The starting design was a 125-residue nanobody that lay across exposed β-strands of KhpA, an RNA-binding protein from an Actinomycetota bacterium. All structures and binding effects described here were computed, and would need experiments to confirm them.

Target sequence: MSDEHATEMVARFARAMVEHPEEVSAVLGEDRGEPCVDLFVAEADRGQVIGRGGRGAHALRILLRAATGPRSAGGLGLRIVD

Starting nanobody: QVQLQESGGGLVQAGGSLRLSCAASGRTFSLKLMGWFRQAPGKEREFVATIILRNGITYYTDSVKGRFTISRDNAKNTVYLQMNSLKPDDTAVYYCAAARRLVGNVFSEEGYDYWGQGTQVTVSS

In silico complex, binder last:
């Protein structure tokens, strides 16, 4: 799966999780020299995306890594931007 | 609405530096994103750099990474583009752009609601 397709996949999942899906967007970004998905959500929806104990955010990160890369090359990270 | 005013363009020798400024006025509290595009003669306007105003996260087109730095001064409602190691290929009219929402592709013109009139940057060999 391409990085662009994986970025859109994350946005689609986030829209299903939140009260304000129209405020969700995602872009490819860079964190400390590594590519990552930067996910934007409404401030009121951040808790729904992060989830209890961070489990929502963790699940999205696992999904991205599974979708985008072999373990040796690394998958895309996820950053929930505010 | 919002008005954007660029400044800082000019003529510079290859290898030189310039700093562009873009001051926003009007209903600036609504802005979430500010950035720079450029248009060389005979070419389409292309993305250069953008910054998210709330958190300072930046994005750059590949050809300027390591040479250009976008930054912000929220107190002045101003963003800057520090352009170092300038090349003749950087010659263009540079446009400031701003958006109220972070929707769509922030690397394309369609992601931006407001535009400045442009400032000319000319890099001589």
């Amino acid at each position: 799966m391409s990085d662009e397709h994986a970025t859109e996949m994350v946005a689609r999942f986030a829209r299903a999780m939140v009260e304000h899906p129209e405020e969700v967007s995602a872009v490819l970004g860079e964190d400390r020299g590594e590519p990552c998905v930067d996910l934007f959500v409404a401030e009121a929806d951040r808790g729904q995306v992060i989830g209890r104990g961070g489990r929502g955010a963790h699940a999205l990160r696992i999904l991205l890594r599974a979708a985008t890369g072999p373990r040796s090359a690394g998958g895309l990270g996820l950053r929930i931007v505010d | 609405q919002v008005q954007l005013q660029e400044s800082g363009g000019g003529l510079v020798q290859a290898g030189g530096s310039l700093r562009l400024s873009c001051a926003a006025s009007g209903r600036t509290f609504s802005l979430k994103l500010m950035g720079w595009f450029r248009q060389a003669p005979g070419k389409e306007r292309e993305f250069v750099a953008t910054i998210i105003l709330r958190n300072g996260i930046t994005y750059y087109t590949d050809s300027v990474k390591g040479r250009f730095t976008i930054s912000r001064d929220n107190a002045k409602n101003t963003v800057y583009l520090q352009m170092n190691s300038l090349k003749p290929d950087d010659t263009a009219v540079y446009y400031c752009a701003a958006a109220r929402r972070l929707v769509g592709n922030v690397f394309s013109e369609e992601g931006y609601d407001y535009w400045g009139q442009g400032t000319q940057v000319t890099v001589s060999s």

Residues are numbered sequentially along each chain, without an antibody numbering scheme. In CDR2, I52 rested on the target's F40, I57 on its R79 and V81, and Y59 on its V27, G29 and D38, with a hydrogen bond to D38. The binder's R54 lay against the target's last residue, D82, whose backbone hydrogen-bonded with binder N55. In CDR3, R101 hydrogen-bonded to the backbone of target E22, L102 covered target F40 while its backbone bonded to S25, and V106 sat on target V27.

This design was the first incumbent, the best so far, on which mutations were made and against which they were judged.

## Round 1: I57Y+G104E

Predicted binding strength for the I57Y+G104E variant was lower than for the incumbent. I57 had rested on the target's R79 and V81, while G104 had only grazed its V27. The variant could not be placed reliably, so there were no new contacts to read, and either larger side chain might have been responsible.

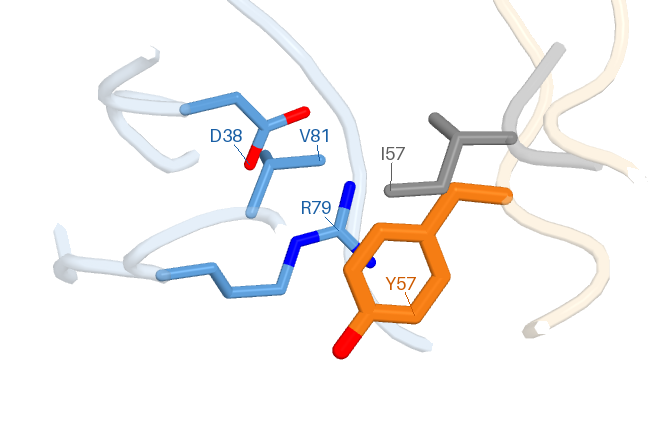
I57Y beside target D38, R79 and V81, with the old side chain in gray, the new one in orange and target residues in blue. Throughout, dashed lines are the polar contacts of just the one model drawn; a bond that most other predictions lack is treated as absent in the text.

## Round 2: I57A

Adding I57A to the binder was expected to make binding weaker. No dependable pose emerged. Alanine has only a methyl group, which probably could not replace isoleucine's greasy contact with the target's V81 and the hydrocarbon stem of R79.

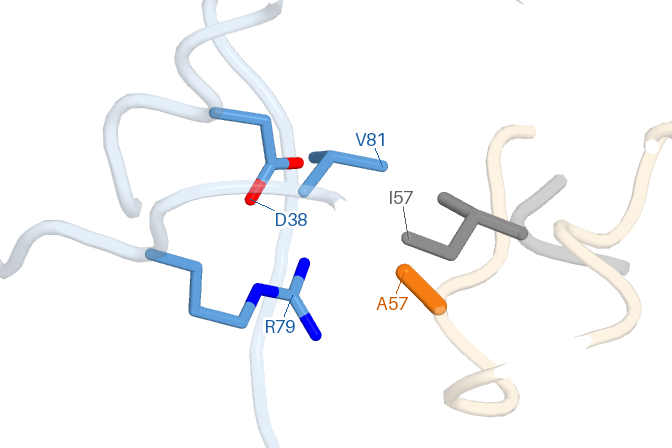
I57A with target D38, R79 and V81.

## Round 3: K32R+I52L+V106I

With K32R+I52L+V106I, the binder was predicted to hold the target more avidly. In CDR1, K32 had made no lasting contact, whereas R32 hydrogen-bonded to the backbone of target D82. Position 52 left target F40 and merely brushed V81, while the longer I106 shifted from target V27 onto F40. Elsewhere, binder R101 gained a salt bridge with target E23, and binder V103 settled against that same glutamate.

Arginine's reach and isoleucine's extra carbon were both plausible contributors, but the credit could not be divided. All three mutations entered the new incumbent.

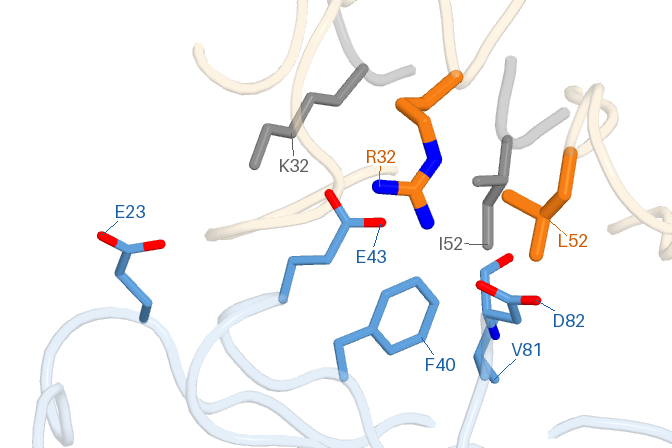
I52L and K32R among target E23, F40, E43, V81 and D82.

## Round 4: R54Y

The short version for R54Y: much worse predicted binding. In the incumbent, R54 formed salt bridges with the target's E43 and D82. Tyrosine brought a stiff, neutral ring to this acidic corner, and the variant's position became uncertain. Losing the charge pairing was a likely cause.

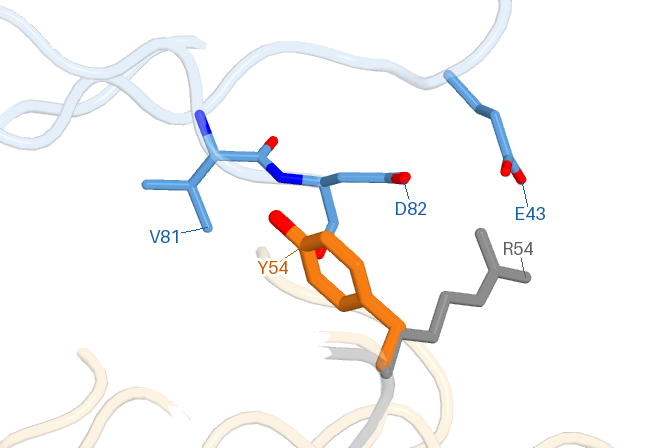
R54Y laid onto the earlier design's pose, near target E43, V81 and D82.

## Round 5: V103T+G104E

When V103T+G104E went into the binder, computed affinity rose sharply. V103 had leaned on target E23, while T103 lightly touched S25, V27 and F40. G104 had skimmed target S25, and E104 skimmed A26 and V27 as well. The binder's Y59 also gained contact with target G29, and its I106 with V27.

Such light touches hardly explained so large a gain, though the loop may have seated better overall. G104E had also been part of the weaker variant in round 1, so its effect appeared to depend on its company. Both mutations were carried forward.

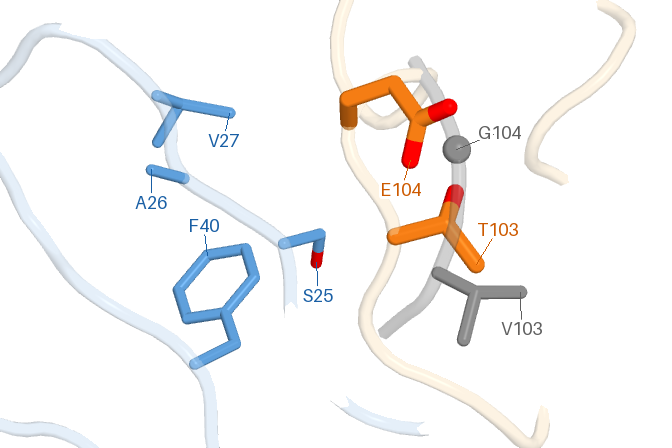
V103T and G104E by target S25, A26, V27 and F40, with the old binder laid onto the new pose.

## Round 6: I57Y

Modelled binding for the I57Y variant was far below the incumbent's. I57 had been lying against target R79, and with tyrosine there was no trustworthy arrangement. This time the mutation stood alone, making it a plausible culprit in round 1 too. Since alanine had also done poorly, the spot seemed to suit a medium-sized aliphatic side chain.

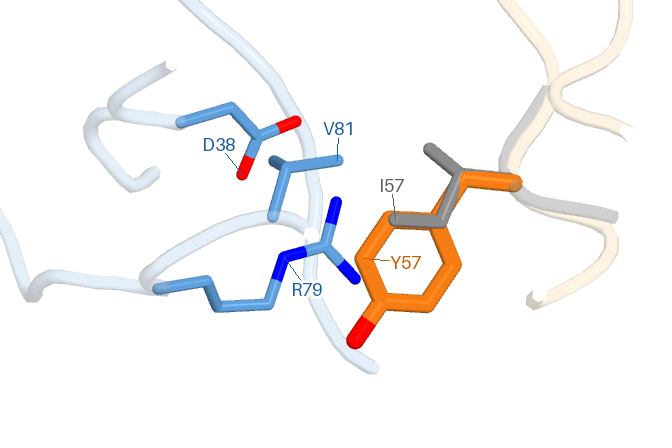
I57Y next to target D38, R79 and V81.

## Round 7: R32K+I57S

Adding R32K+I57S was predicted to make binding much weaker. The mutations replaced both the arginine bonded to target D82's backbone and the isoleucine against target R79, and the complex could not be modelled with confidence. Small, polar serine fitted the pattern at position 57, but the return to lysine may also have cost something.

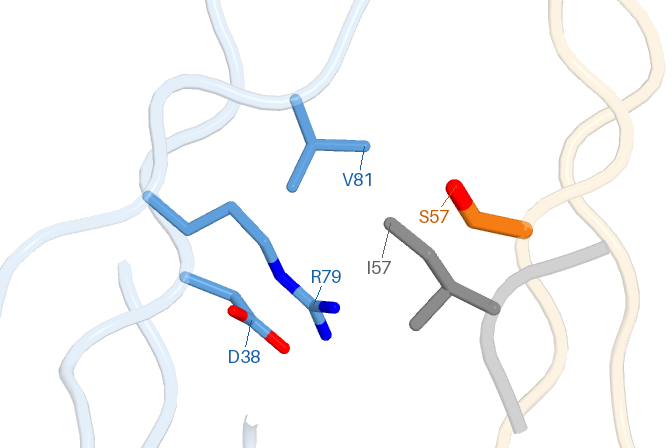
I57S alongside target D38, R79 and V81.

## Round 8: R100V+T103V+I106V

With R100V+T103V+I106V, the binder was expected to bind far less avidly. R100 had no persistent target contact, T103 had brushed the target's S25, V27 and F40, and I106 had spanned V27 and F40. No clear binding mode survived. Shortening residue 106 may have loosened that hydrophobic patch, or R100 may have helped shape the loop, but the effects could not be separated.

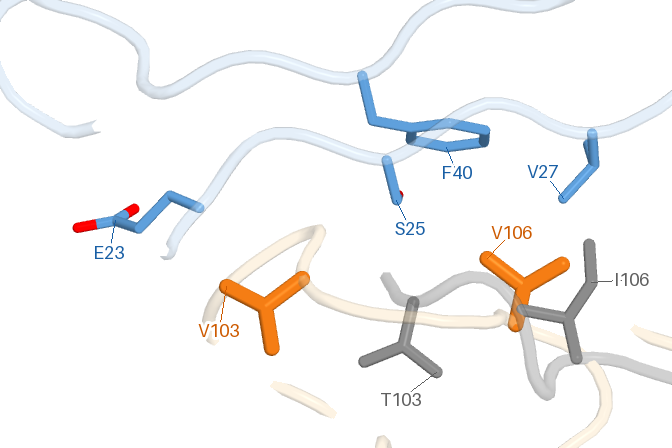
T103V and I106V near target E23, S25, V27 and F40.

## Round 9: L52P

For L52P, the prediction in brief was much worse binding. L52 had only glanced off the target's F40 and V81, and P52 kept no regular contact. The damage spread further: binder R32 lost its hydrogen bond to target D82, and binder Y59 came off target G29. Proline restricts the backbone and lacks an amide hydrogen, so it may have distorted CDR2 and displaced its neighbours.

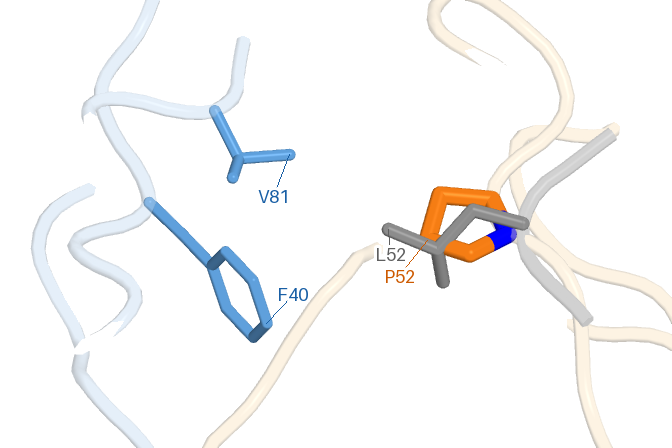
L52P with target F40 and V81.

## Round 10: Y59N+R101H

Putting Y59N+R101H into the binder sent predicted affinity steeply down. Y59 had covered the target's V27, G29 and D38 and hydrogen-bonded to D38, while R101 had paired with target E23. The variant found no convincing pose. Asparagine lacks tyrosine's broad ring, and histidine is shorter than arginine and mostly uncharged, so either could have been costly.

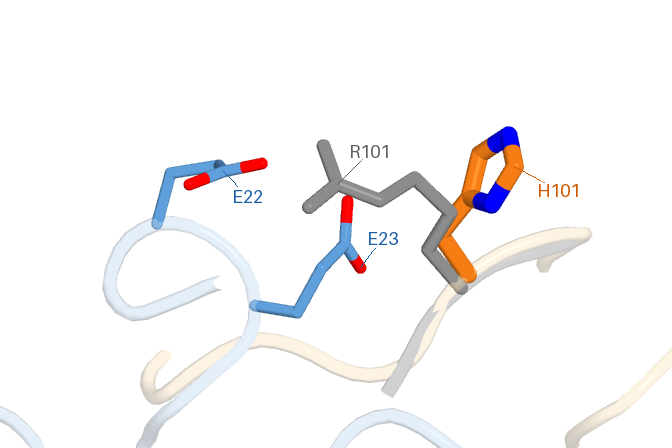
R101H laid onto the earlier design's pose, beside target E22 and E23.

## Round 11: I57S+E104V

Computed binding strength for I57S+E104V came out far lower than for the incumbent. I57 had sat against target R79 and E104 had just reached S25, A26 and V27, but the variant's placement was unresolved. Every earlier replacement of I57 had accompanied a predicted loss, so this said little about valine at 104.

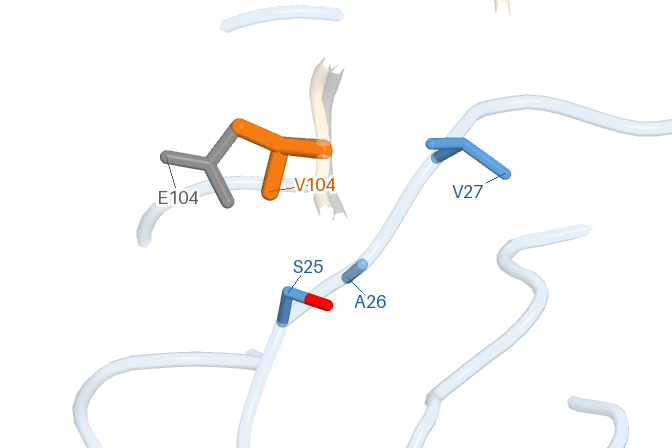
E104V laid onto the earlier design's pose, by target S25, A26 and V27.

## Round 12: R32S+Y59G

Introducing R32S+Y59G was expected to weaken binding greatly. Again no reliable complex appeared. Serine was probably too short to make R32's bond to the backbone of target D82, and glycine removed the whole side chain that had covered target V27, G29 and D38. Their separate costs remained unknown.

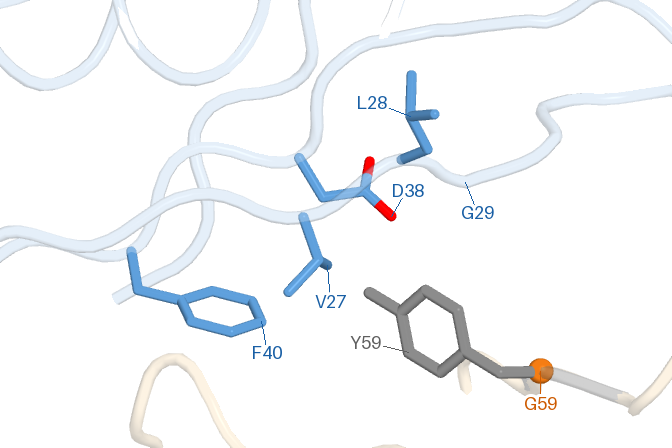
Y59G laid onto the earlier design's pose, over target V27, L28, G29, D38 and F40.

## Round 13: F107Y

With F107Y, the binder was predicted to grip the target more tightly. F107, in CDR3, had rested on target V27, whereas Y107 hydrogen-bonded to the backbone of target L28. Tyrosine keeps the aromatic ring and adds a hydroxyl, which likely found a partner in the strand's exposed backbone. This variant became the incumbent.

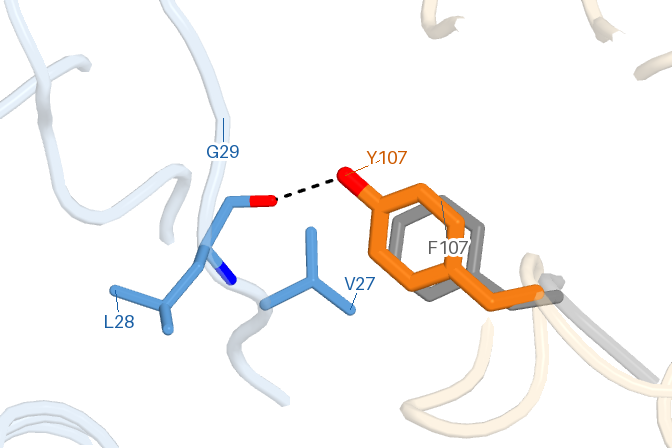
F107Y beside target V27, L28 and G29.

## Round 14: R32Q+R54L

The short version for R32Q+R54L: substantially worse modelled binding. Q32 lost the hydrogen bond to target D82. R54, by then only in light contact with target E43 and D82, became a leucine that just grazed D82. Binder I106 also left target F40, and new contacts from I57 to target V81 and from E104 to target R15, a salt bridge, did not compensate. Removing two positive charges near an acidic corner was a plausible explanation.

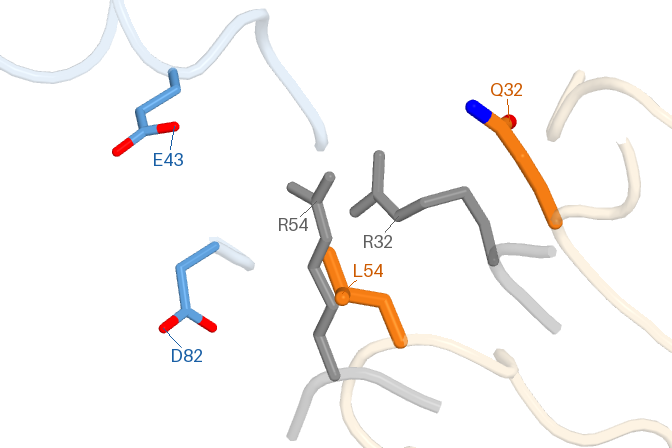
R54L and R32Q near target E43 and D82.

## Round 15: Y59I

When Y59I was put into the binder, predicted affinity fell a long way. Y59 had lain over the target's G29 and D38 and hydrogen-bonded to D38, and the isoleucine variant had no well-defined pose. Together with the asparagine and glycine variants, this suggested that the site favored a flat ring with a polar tip. Hydrophobicity alone did not appear sufficient.

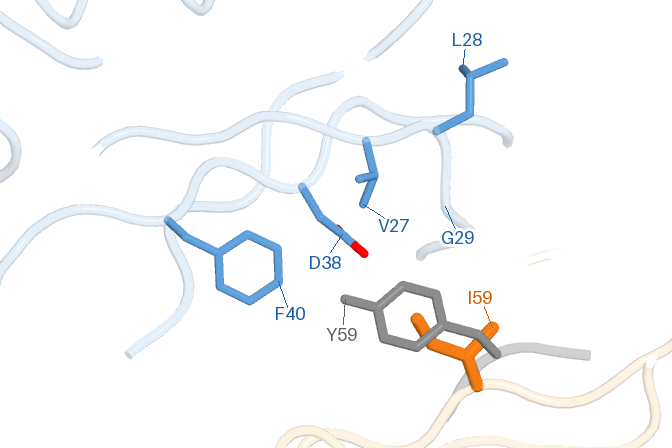
Y59I with target V27, L28, G29, D38 and F40.

## Round 16: L102R

The L102R variant's predicted binding was much weaker than the incumbent's. Like leucine, R102 lay against target F40, and it added hydrogen bonds to the backbone of V41 and V81. Binder I57 gained contact with target V81, and E104 with target S25. However, binder R32 lost its bond to target D82, and R101 its salt bridge with target E23. Accommodating the long, charged side chain may have disturbed interactions worth more than those it added.

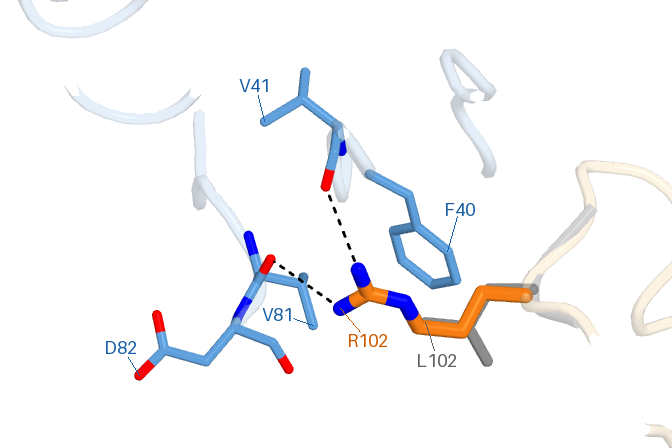
L102R among target F40, V41, V81 and D82.

## Round 17: L102K

Adding L102K was expected to make binding far weaker. K102 made no consistent target contact, and binder L52 now rested on target F40, which L102 had covered. The same R32 and R101 interactions vanished as with arginine, suggesting that a long, positive side chain sat badly here whether or not it reached F40.

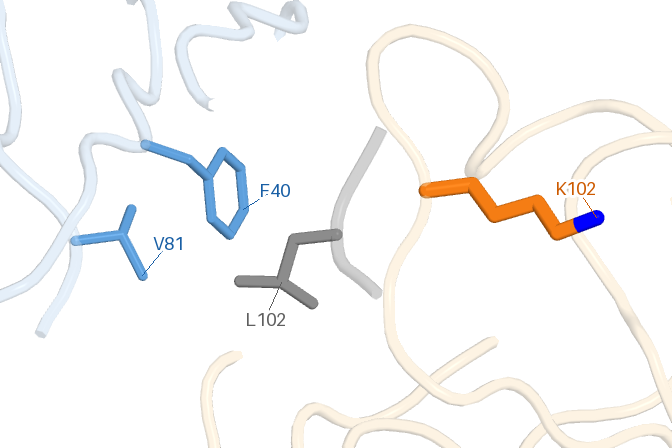
L102K beside target F40 and V81.

## What KhpA wants from a binder

The best design was the round 13 variant, carrying K32R+I52L+V103T+G104E+V106I+F107Y. It was predicted to bind far better than the start, with a confidently modelled interface that also included a salt bridge from framework K65 to target E30.

Final nanobody: QVQLQESGGGLVQAGGSLRLSCAASGRTFSLRLMGWFRQAPGKEREFVATILLRNGITYYTDSVKGRFTISRDNAKNTVYLQMNSLKPDDTAVYYCAAARRLTENIYSEEGYDYWGQGTQVTVSS

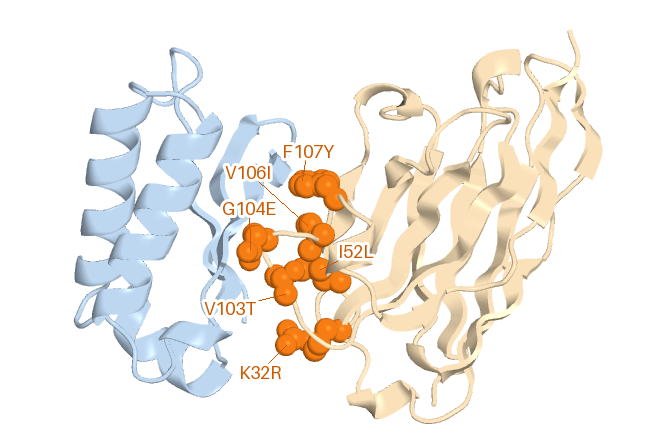
The final complex, with the target in pale blue, the binder in pale orange and side chains that differ from the start as orange spheres.

The predictions favored medium-sized aliphatic side chains over the target's strands: L102 on F40, I106 across V27 and F40, and I57 against R79. They favored tyrosines where a ring could also offer a hydrogen bond, with Y59 reaching target D38 and Y107 the backbone of L28. Around the acidic rim they favored arginines, with R32 at target D82, R54 near E43 and D82, and R101 at E22 and E23, although only R54 was ever changed alone. T103 and E104 were favored as a pair, for reasons the contacts left unclear.

The changes they argued against were shrinking I57 or making it aromatic, giving up the tyrosine at 59, putting proline at 52, stripping positive charge from the rim, and placing it at 102 in the hydrophobic centre.